Biochemist: The target is a DUF4362 domain-containing protein from Planococcaceae, with this sequence: MEMKKIGLLMLLLAAASACNSGGTSFKASDIIENRHGEVSNEERLYQFYENTVSGEADAVRVTTFTTEGDPTYQDLYFDGNKIKSVEDSSEDKYGSGEVVERECSSILVLTSEKEMVYVLESCDPESEDPTILHLQE

The starting minibinder is: MTDDEFVAEYQAKILQLIYLYLRWKKLKKQGDGAGAEQAQRDYQQYLAENITAEDLARIREIIRRFHEAAQQ

This is the structural model for those sequences.
């Protein structure tokens, strides 16, 4: 049984994976990714939005990649009443690199024939761009 | 109606629209081109029948007013 060697390697891989993703507190199923308009797991954002309407606490991460390919993170925490938004651009080499926390009242969705935009409403401090996700066909 | 009542009605319609949008995307990912085209028409029809240009203008104005209030 080579499980000792494979087990050690799996432990090292698991540790390396944990180290490589050690900054994330979210399960993969709770992460929405936006790669230059290609969106994965958008159904999870719908579930989060639905929960904000019904008053059910929830939390998701939206990862958006800049045009330069750097990740930015927006963590949304709904406590049943208010949405806490934590924007982390510390890995964006061309931006401010800041972590910004806001408390927002709700999410509104703007729709058209080909687009759907999730927008944070009534944030304190104010957001210059309150867009969470822009879906288009 | 009040802004609060309007937003509640608008949100109910939006939940249905998101459902139709996601159904459209699902069928497209599954390679069901005919199903995806029908789902797209269903989304567009619901949008046209249930969300007016006045509704969209009012929602944009509500968002704008909230942003202005937050600046104070």

All structures and outcomes here are model-based predictions, untested by experiment.

The first trial is Tyr43Phe. Binder Tyr43, in helix 2, hydrogen-bonds to the backbone of target Ser112 and contacts Glu113 and Met116. Is the variant predicted to bind more tightly than the parent sequence?

Structural biologist: No; predicted binding is weaker, so the parent sequence stays. The variant has no reliable placement on the target. Phenylalanine keeps the ring but lacks the hydroxyl, which suggests that the hydrogen bond matters.

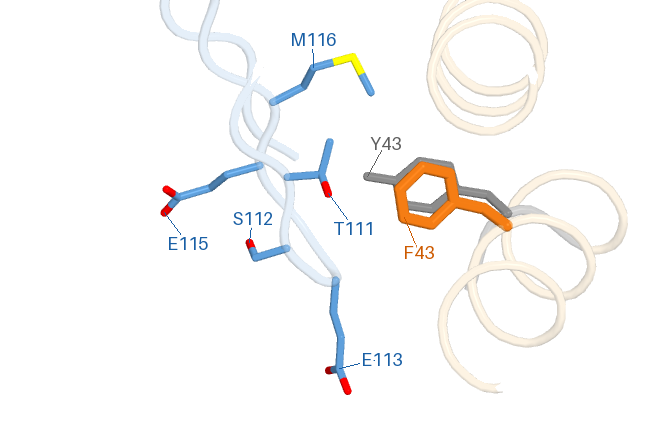
Tyr43Phe overlaid on the parent pose, with the old side chain gray, the new one orange, and target residues including Ser112, Glu113 and Met116 blue. Throughout, dashed lines are the polar contacts of just the one model drawn; the text goes by what most predictions agree on, which may be fewer bonds.

Biochemist: Binder Ile59, in helix 3, rests against target Leu108 and Leu110. True or false: relative to the parent sequence, Ile59Leu would favor binding.

Structural biologist: False; predicted binding is about the same, and the replacement is dropped. Leu59 keeps target Leu108 but loses Leu110, and other helix 3 contacts shift. This greasy patch seems to tolerate a different hydrophobic shape.

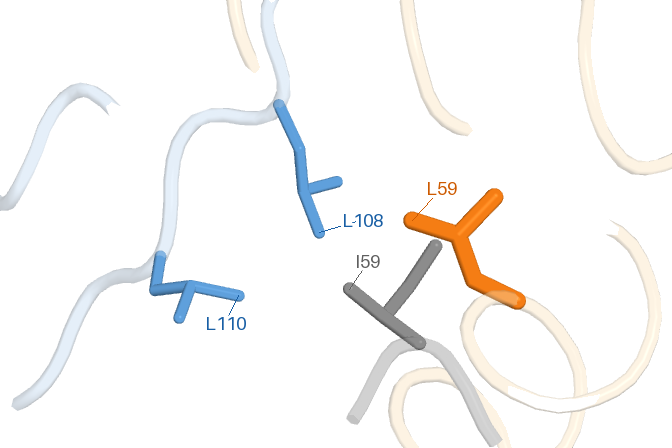
Ile59Leu beside target Leu108 and Leu110.

Biochemist: Binder Ile18, in helix 1, sits among target Tyr46, Tyr49, Val109, Met116 and Tyr118. Explain what Ile18Tyr does to binding.

Structural biologist: It impairs predicted binding, so Ile18 stays. No dependable bound arrangement emerges. A large ring with a polar tip probably crowds a hydrophobic pocket that isoleucine already fills.

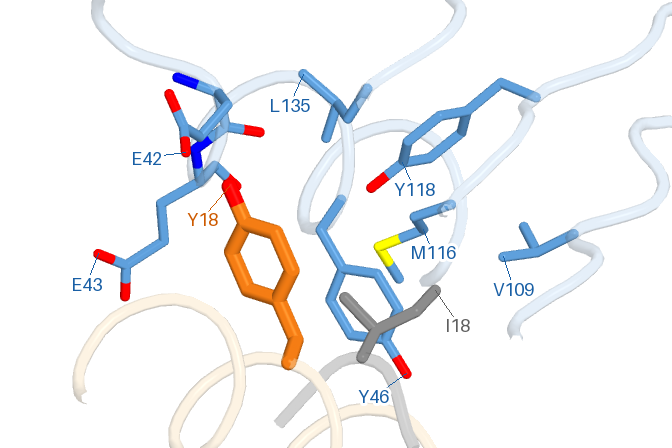
Ile18Tyr among target residues including Tyr46, Val109, Met116 and Tyr118.

Biochemist: A helical turn away, binder Ile14 touches target Tyr49 and Val109. Relative to the parent sequence, is Ile14Val a tighter or a looser binder?

Structural biologist: Neither; computed affinity roughly matches, and Ile14 is retained. Valine reaches the same partners, so the missing carbon appears dispensable. Elsewhere, binder Gln11 gains a hydrogen bond to the backbone of target Ile107, while binder Gln71 loses its bond to target Glu126.

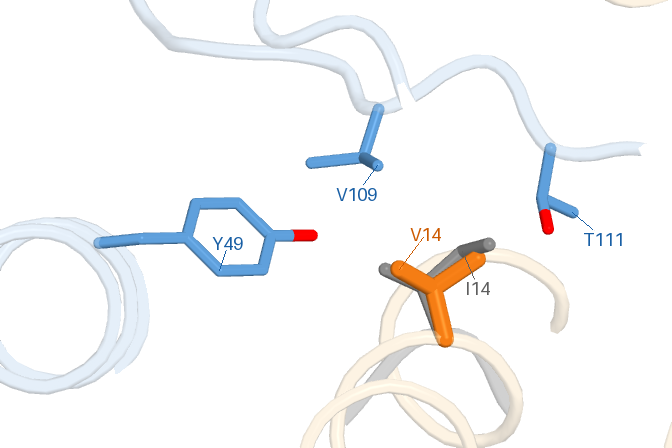
Ile14Val with target Tyr49, Val109 and Thr111.

Biochemist: Binder Tyr10, also in helix 1, hydrogen-bonds to the backbone of target Val109. Assess whether Tyr10Val is likely to gain or lose affinity.

Structural biologist: It is expected to lose affinity and is set aside. How the variant would dock is uncertain. Valine cannot make that side-chain hydrogen bond, though losing the bulk of the ring may matter too.

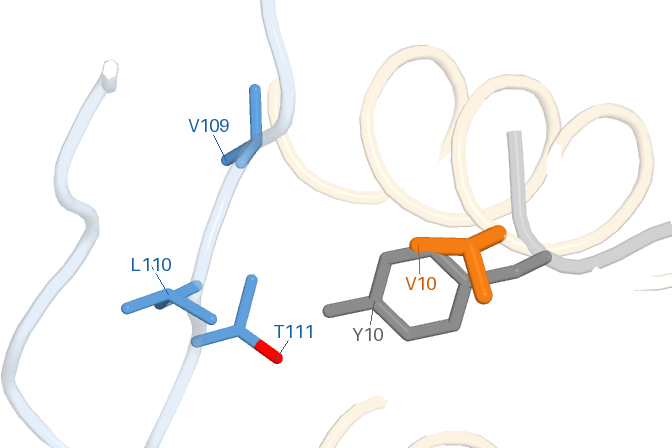
Tyr10Val overlaid on the parent pose, near target Val109, Leu110 and Thr111.

Biochemist: Binder Leu22, in helix 1, lies against target Glu42, Glu43 and Tyr46, and binder Ile63, in helix 3, against target Leu108 and Leu110. Does Leu22Glu + Ile63Val bind more tightly than the parent sequence?

Structural biologist: No; modelled binding is weaker, and neither replacement is kept. There is no trustworthy pose to inspect. A carboxylate facing the target's glutamates could be repelled, and valine could thin the helix 3 packing, but this trial cannot separate the effects.

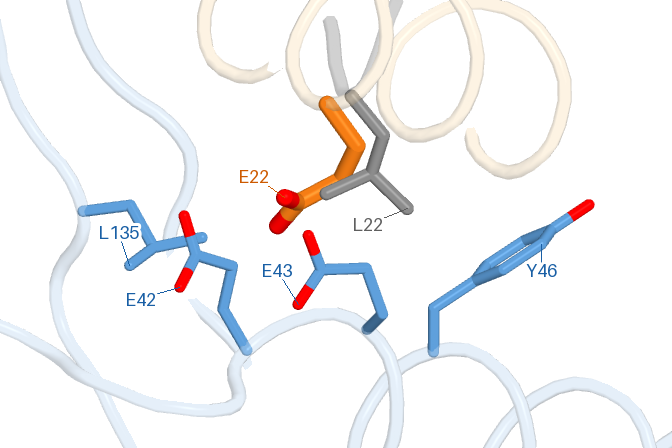
Leu22Glu overlaid on the parent pose, near target Glu42, Glu43 and Tyr46.

Biochemist: Binder Ile18 occupies its tyrosine-lined pocket, while binder Arg60, in helix 3, only grazes target Leu110. True or false: Ile18Lys + Arg60Val would favor binding over the parent sequence.

Structural biologist: False; the pair is predicted to disfavor binding and is dropped. The variant finds no convincing placement. Burying lysine's charge among hydrophobic side chains is a plausible cause, although Arg60Val may contribute.

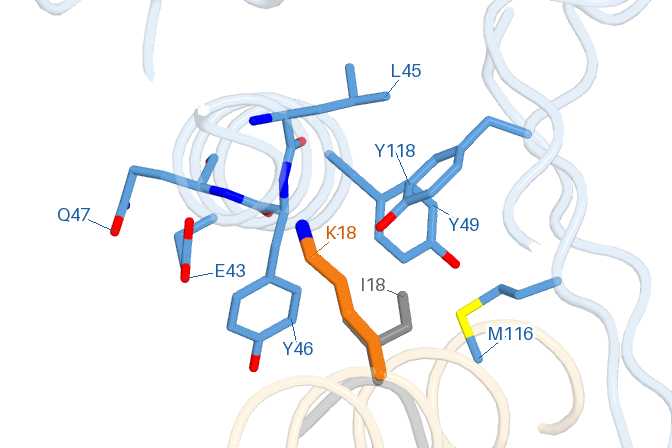
Ile18Lys overlaid on the parent pose, near target Tyr46, Tyr49, Met116 and Tyr118.

Biochemist: Binder Tyr21, in helix 1, contacts target Met116 and Leu135. Explain what Tyr21Trp does to binding.

Structural biologist: It greatly enhances predicted binding, and this variant becomes the parent sequence. Trp21 keeps those contacts, extends to target Lys114, Glu115 and Glu137, and hydrogen-bonds to target Glu42. The indole probably suits this site because it covers more surface while offering an NH to the glutamate.

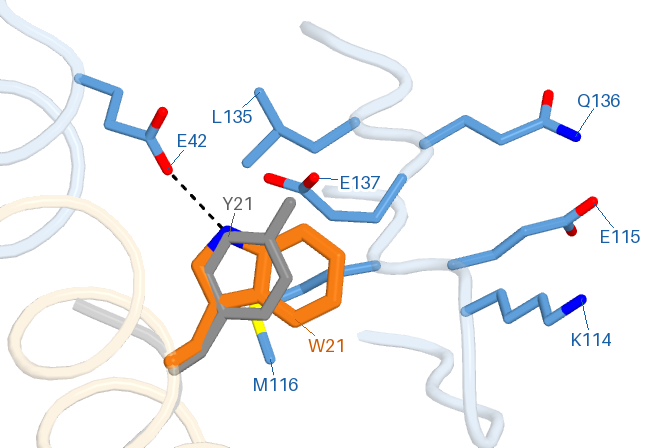
Tyr21Trp with target Glu42, Lys114, Glu115, Met116, Leu135 and Glu137.

Biochemist: Binder Phe66, in helix 3, leans on target Glu121. Relative to the new parent sequence, is Phe66Leu a tighter or a looser binder?

Structural biologist: Looser, by prediction, so Phe66 stays. Leucine still touches target Glu121, and the contacts do not explain the loss.

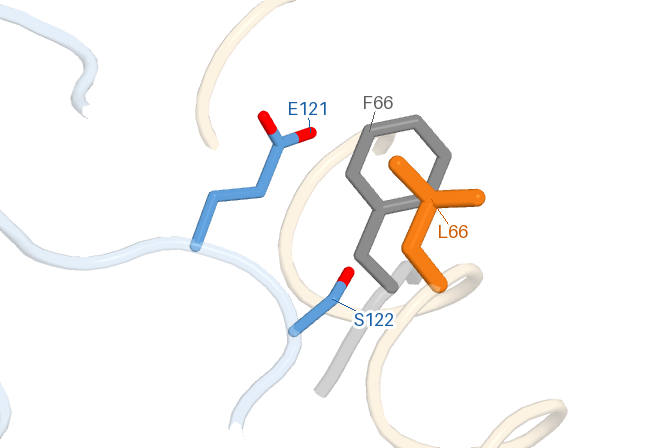
Phe66Leu beside target Glu121 and Ser122.

Biochemist: Binder Gln11, in helix 1, lightly brushes target Tyr49, Val53, Ile107 and Leu108. Binder Leu47, in helix 2, rests on target Ser112 and Glu113. Assess whether Gln11Val + Leu47Glu is likely to gain or lose affinity.

Structural biologist: It is expected to lose a great deal, and both replacements are discarded. Val11 meets target Val53, but Glu47 hardly reaches target Thr111, Ser112 and Glu113. Binder Trp21 loses its hydrogen bond, and binder Lys25 its salt bridge to target Glu137. Repulsion from target Glu113 may unsettle the interface, though neither replacement can be blamed alone.

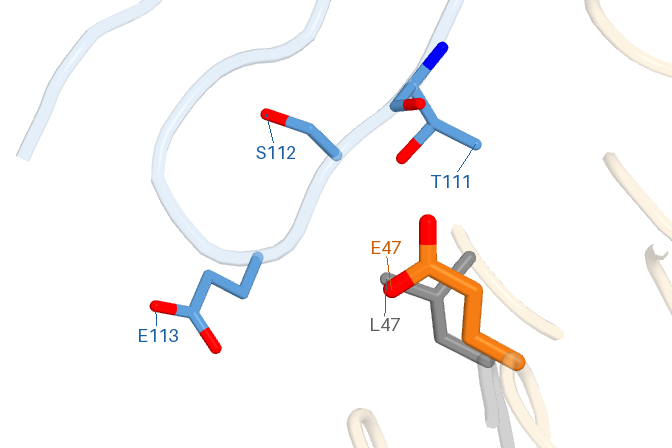
Leu47Glu with target Thr111, Ser112 and Glu113.

Biochemist: Binder Leu22 contacts target Glu42, Glu43 and Tyr46, along a helix. Does Leu22Phe bind more tightly than the parent sequence?

Structural biologist: No; computed binding is weaker, and Leu22 remains. Phenylalanine touches the same residues, so the contacts give no clear reason. A rigid ring may simply fit this surface less well.

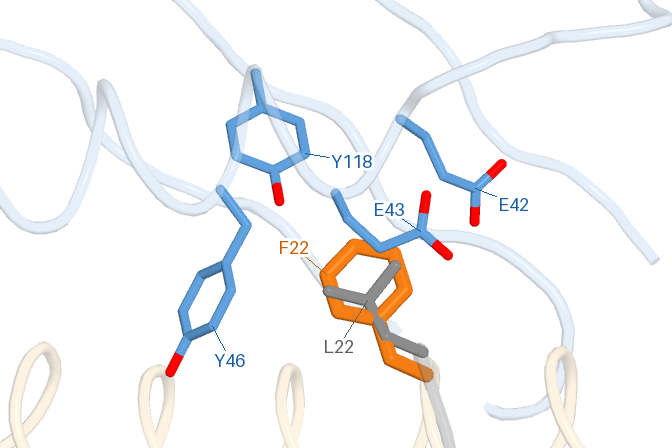
Leu22Phe with target Glu42, Glu43, Tyr46 and Tyr118.

Biochemist: Binder Leu47 meets target Ser112 and Glu113 where a strand runs into a loop. True or false: relative to the parent sequence, Leu47Val would favor binding.

Structural biologist: False; it is predicted to disfavor binding strongly, so Leu47 stays. The bound arrangement becomes uncertain. Since valine is also hydrophobic, leucine's reach and shape probably matter, and perhaps its greater preference for helices.

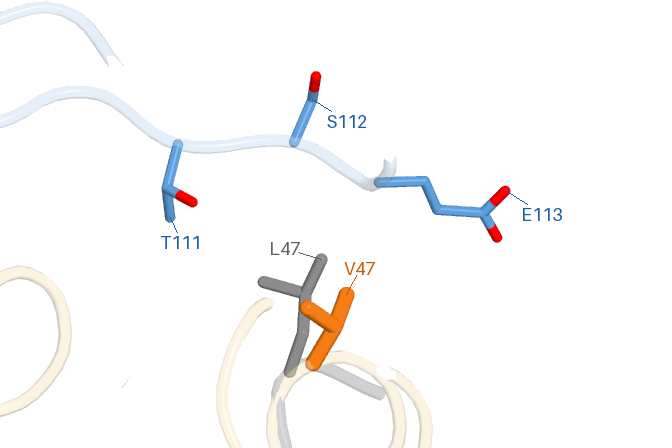
Leu47Val overlaid on the parent pose, near target Thr111, Ser112 and Glu113.

Biochemist: Binder Gln11 makes glancing contact with target Tyr49, Val53, Ile107 and Leu108. Explain what Gln11Phe does to binding.

Structural biologist: It severely impairs modelled binding and is not kept. No reliable complex emerges. Light contact need not mean spare room: this spot may accommodate a flexible, polar side chain but not a bulky ring.

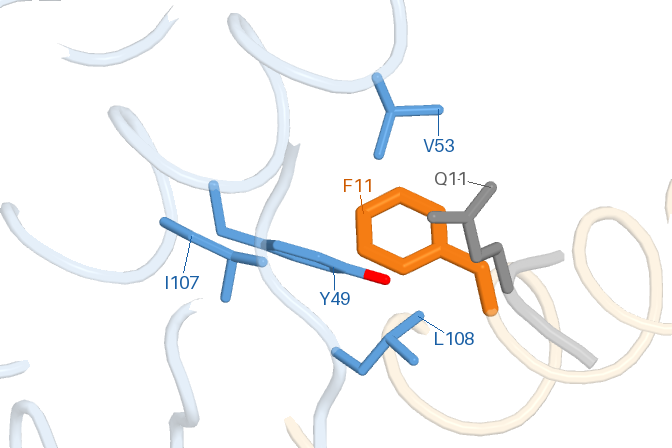
Gln11Phe overlaid on the parent pose, near target Tyr49, Val53, Ile107 and Leu108.

Biochemist: Binder Gln71, at the end of helix 3, touches and hydrogen-bonds to target Glu126. Is Gln71Arg a tighter or a looser binder than the parent sequence?

Structural biologist: Neither; predicted affinity is about equal, and Gln71 stays. Arginine touches target Glu126 without a hydrogen bond or salt bridge. The helix end may be too exposed for a complementary charge to help.

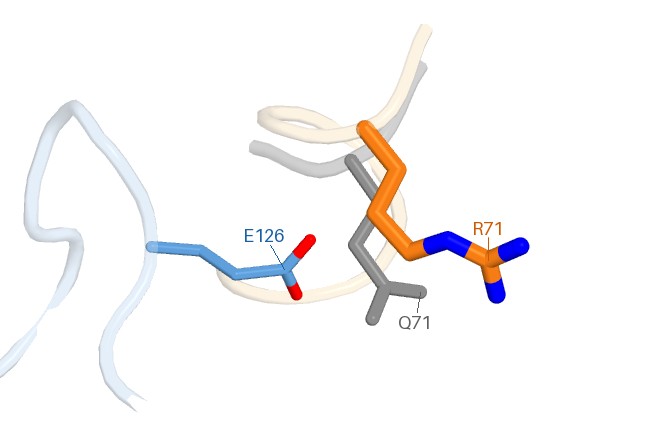
Gln71Arg beside target Glu126.

Biochemist: Binder Gln40, in helix 2, has no lasting contact with the target. Assess whether Gln40Glu is likely to gain or lose affinity.

Structural biologist: It is expected to gain affinity, and the replacement joins the parent sequence. Glu40 makes no persistent contact either. Binder Leu17 picks up target Met116 and binder Trp21 picks up target Gln136, while binder Ile59 loses target Leu108. Longer-range attraction to target Lys114 is conceivable, but the contacts do not settle the cause.

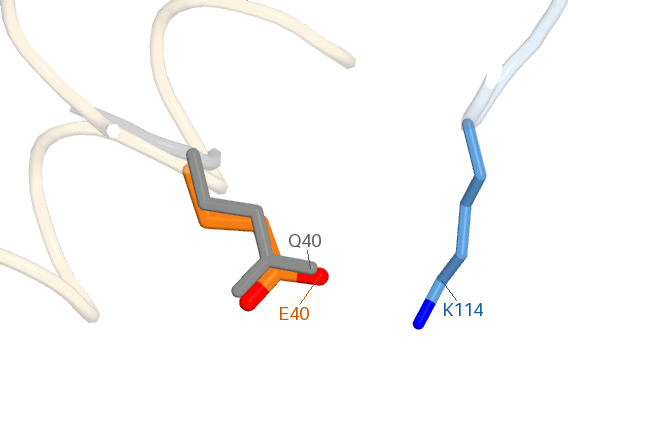
Gln40Glu with target Lys114.

Biochemist: Binder Gln44, in helix 2, hydrogen-bonds to the backbone of target Glu113, and binder Ile59 now rests on target Leu110. Does Gln44Val + Ile59Tyr bind more tightly than the parent sequence?

Structural biologist: Yes, it is predicted to bind more tightly, and both replacements are carried forward. Val44 lies against target Glu113, and Tyr59 against target Leu108. Binder Leu56 now covers target Leu110, while binder Arg60 contacts target Leu108 and forms a salt bridge with Glu121. Binder Tyr10 and Gln11 lose their hydrogen bonds to the target backbone. Better seating of helix 3 may outweigh those losses, but the credit belongs to the pair.

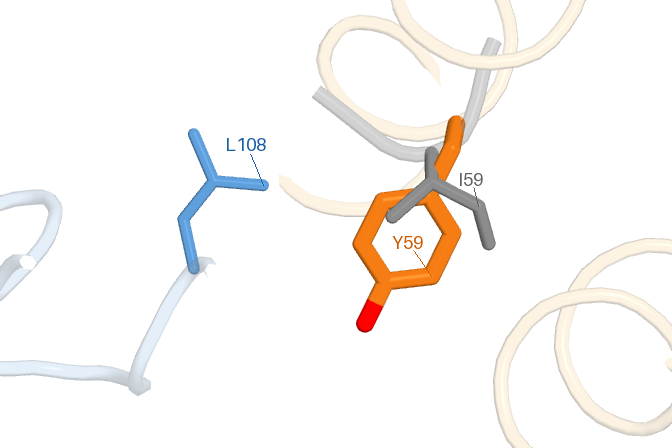
Ile59Tyr beside target Leu108, with the earlier binder overlaid on the new pose.

Biochemist: Binder Ile14 contacts target Tyr49 and Val109, and binder Leu47 contacts target Ser112 and Glu113. True or false: relative to this parent sequence, Ile14Phe + Leu47Phe would favor binding.

Structural biologist: False; predicted binding is far weaker, and the pair is dropped. Phe14 adds target Leu108 to its partners, Phe47 trades target Glu113 for Thr111, and binder His67 loses target Ser105. Either ring, or both, may be too bulky for the helices to settle closely.

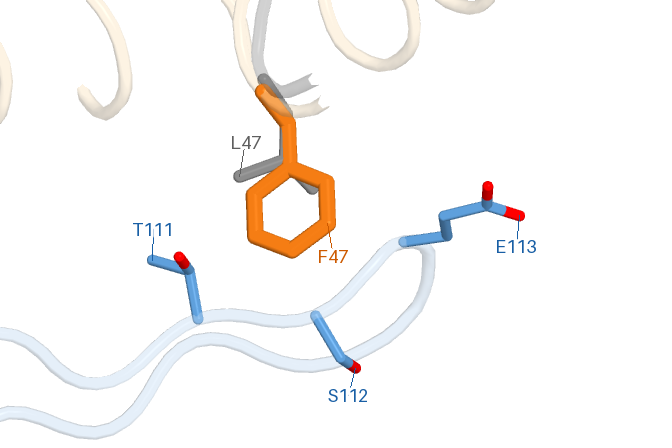
Leu47Phe with target Thr111, Ser112 and Glu113.

Biochemist: Which design comes out best overall?

Structural biologist: The one carrying Tyr21Trp + Gln40Glu + Gln44Val + Ile59Tyr. It is predicted to bind far better than the start, with a confidently modelled interface. Its sequence is: MTDDEFVAEYQAKILQLIYLWLRWKKLKKQGDGAGAEQAERDYVQYLAENITAEDLARYREIIRRFHEAAQQ

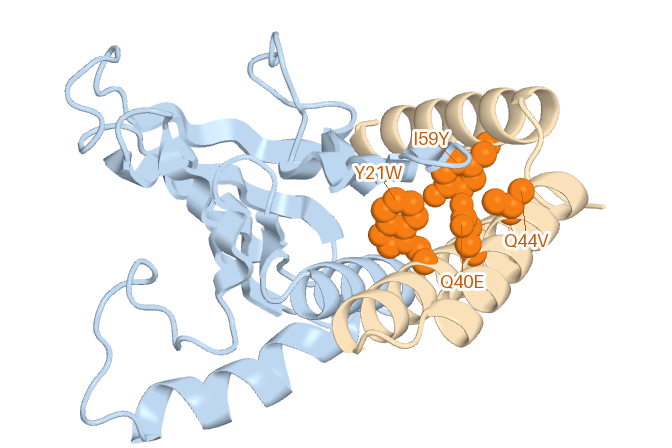
The whole final complex, with the target pale blue, the binder pale orange and the side chains that differ from the start as orange spheres.

Biochemist: What does this target want from a binder?

Structural biologist: The predictions favor an aliphatic face on helix 1, with binder Ile14, Leu15, Ile18 and Leu22 gathered around target Tyr46 and Tyr49. Valine is tolerated at binder position 14. The clearest gain comes from tryptophan at 21, which spans the surface around target Met116 and Leu135 and hydrogen-bonds to Glu42.

On helix 2, they favor binder Tyr43, with its hydroxyl, and Leu47, both against target Ser112 and Glu113, plus glutamate at binder position 40. Binder Val44 and Tyr59 are favored together, with helix 3 covering target Leu108 and Leu110 and binder Arg60 pairing with target Glu121.

On the binder, they argue against tyrosine at 18, phenylalanine at 11 or 22, valine at 10 or 47, and leucine at 66. Lysine at 18, glutamate at 22 or 47, and phenylalanine at 14 or 47 also look unfavorable, though that evidence comes only from paired replacements.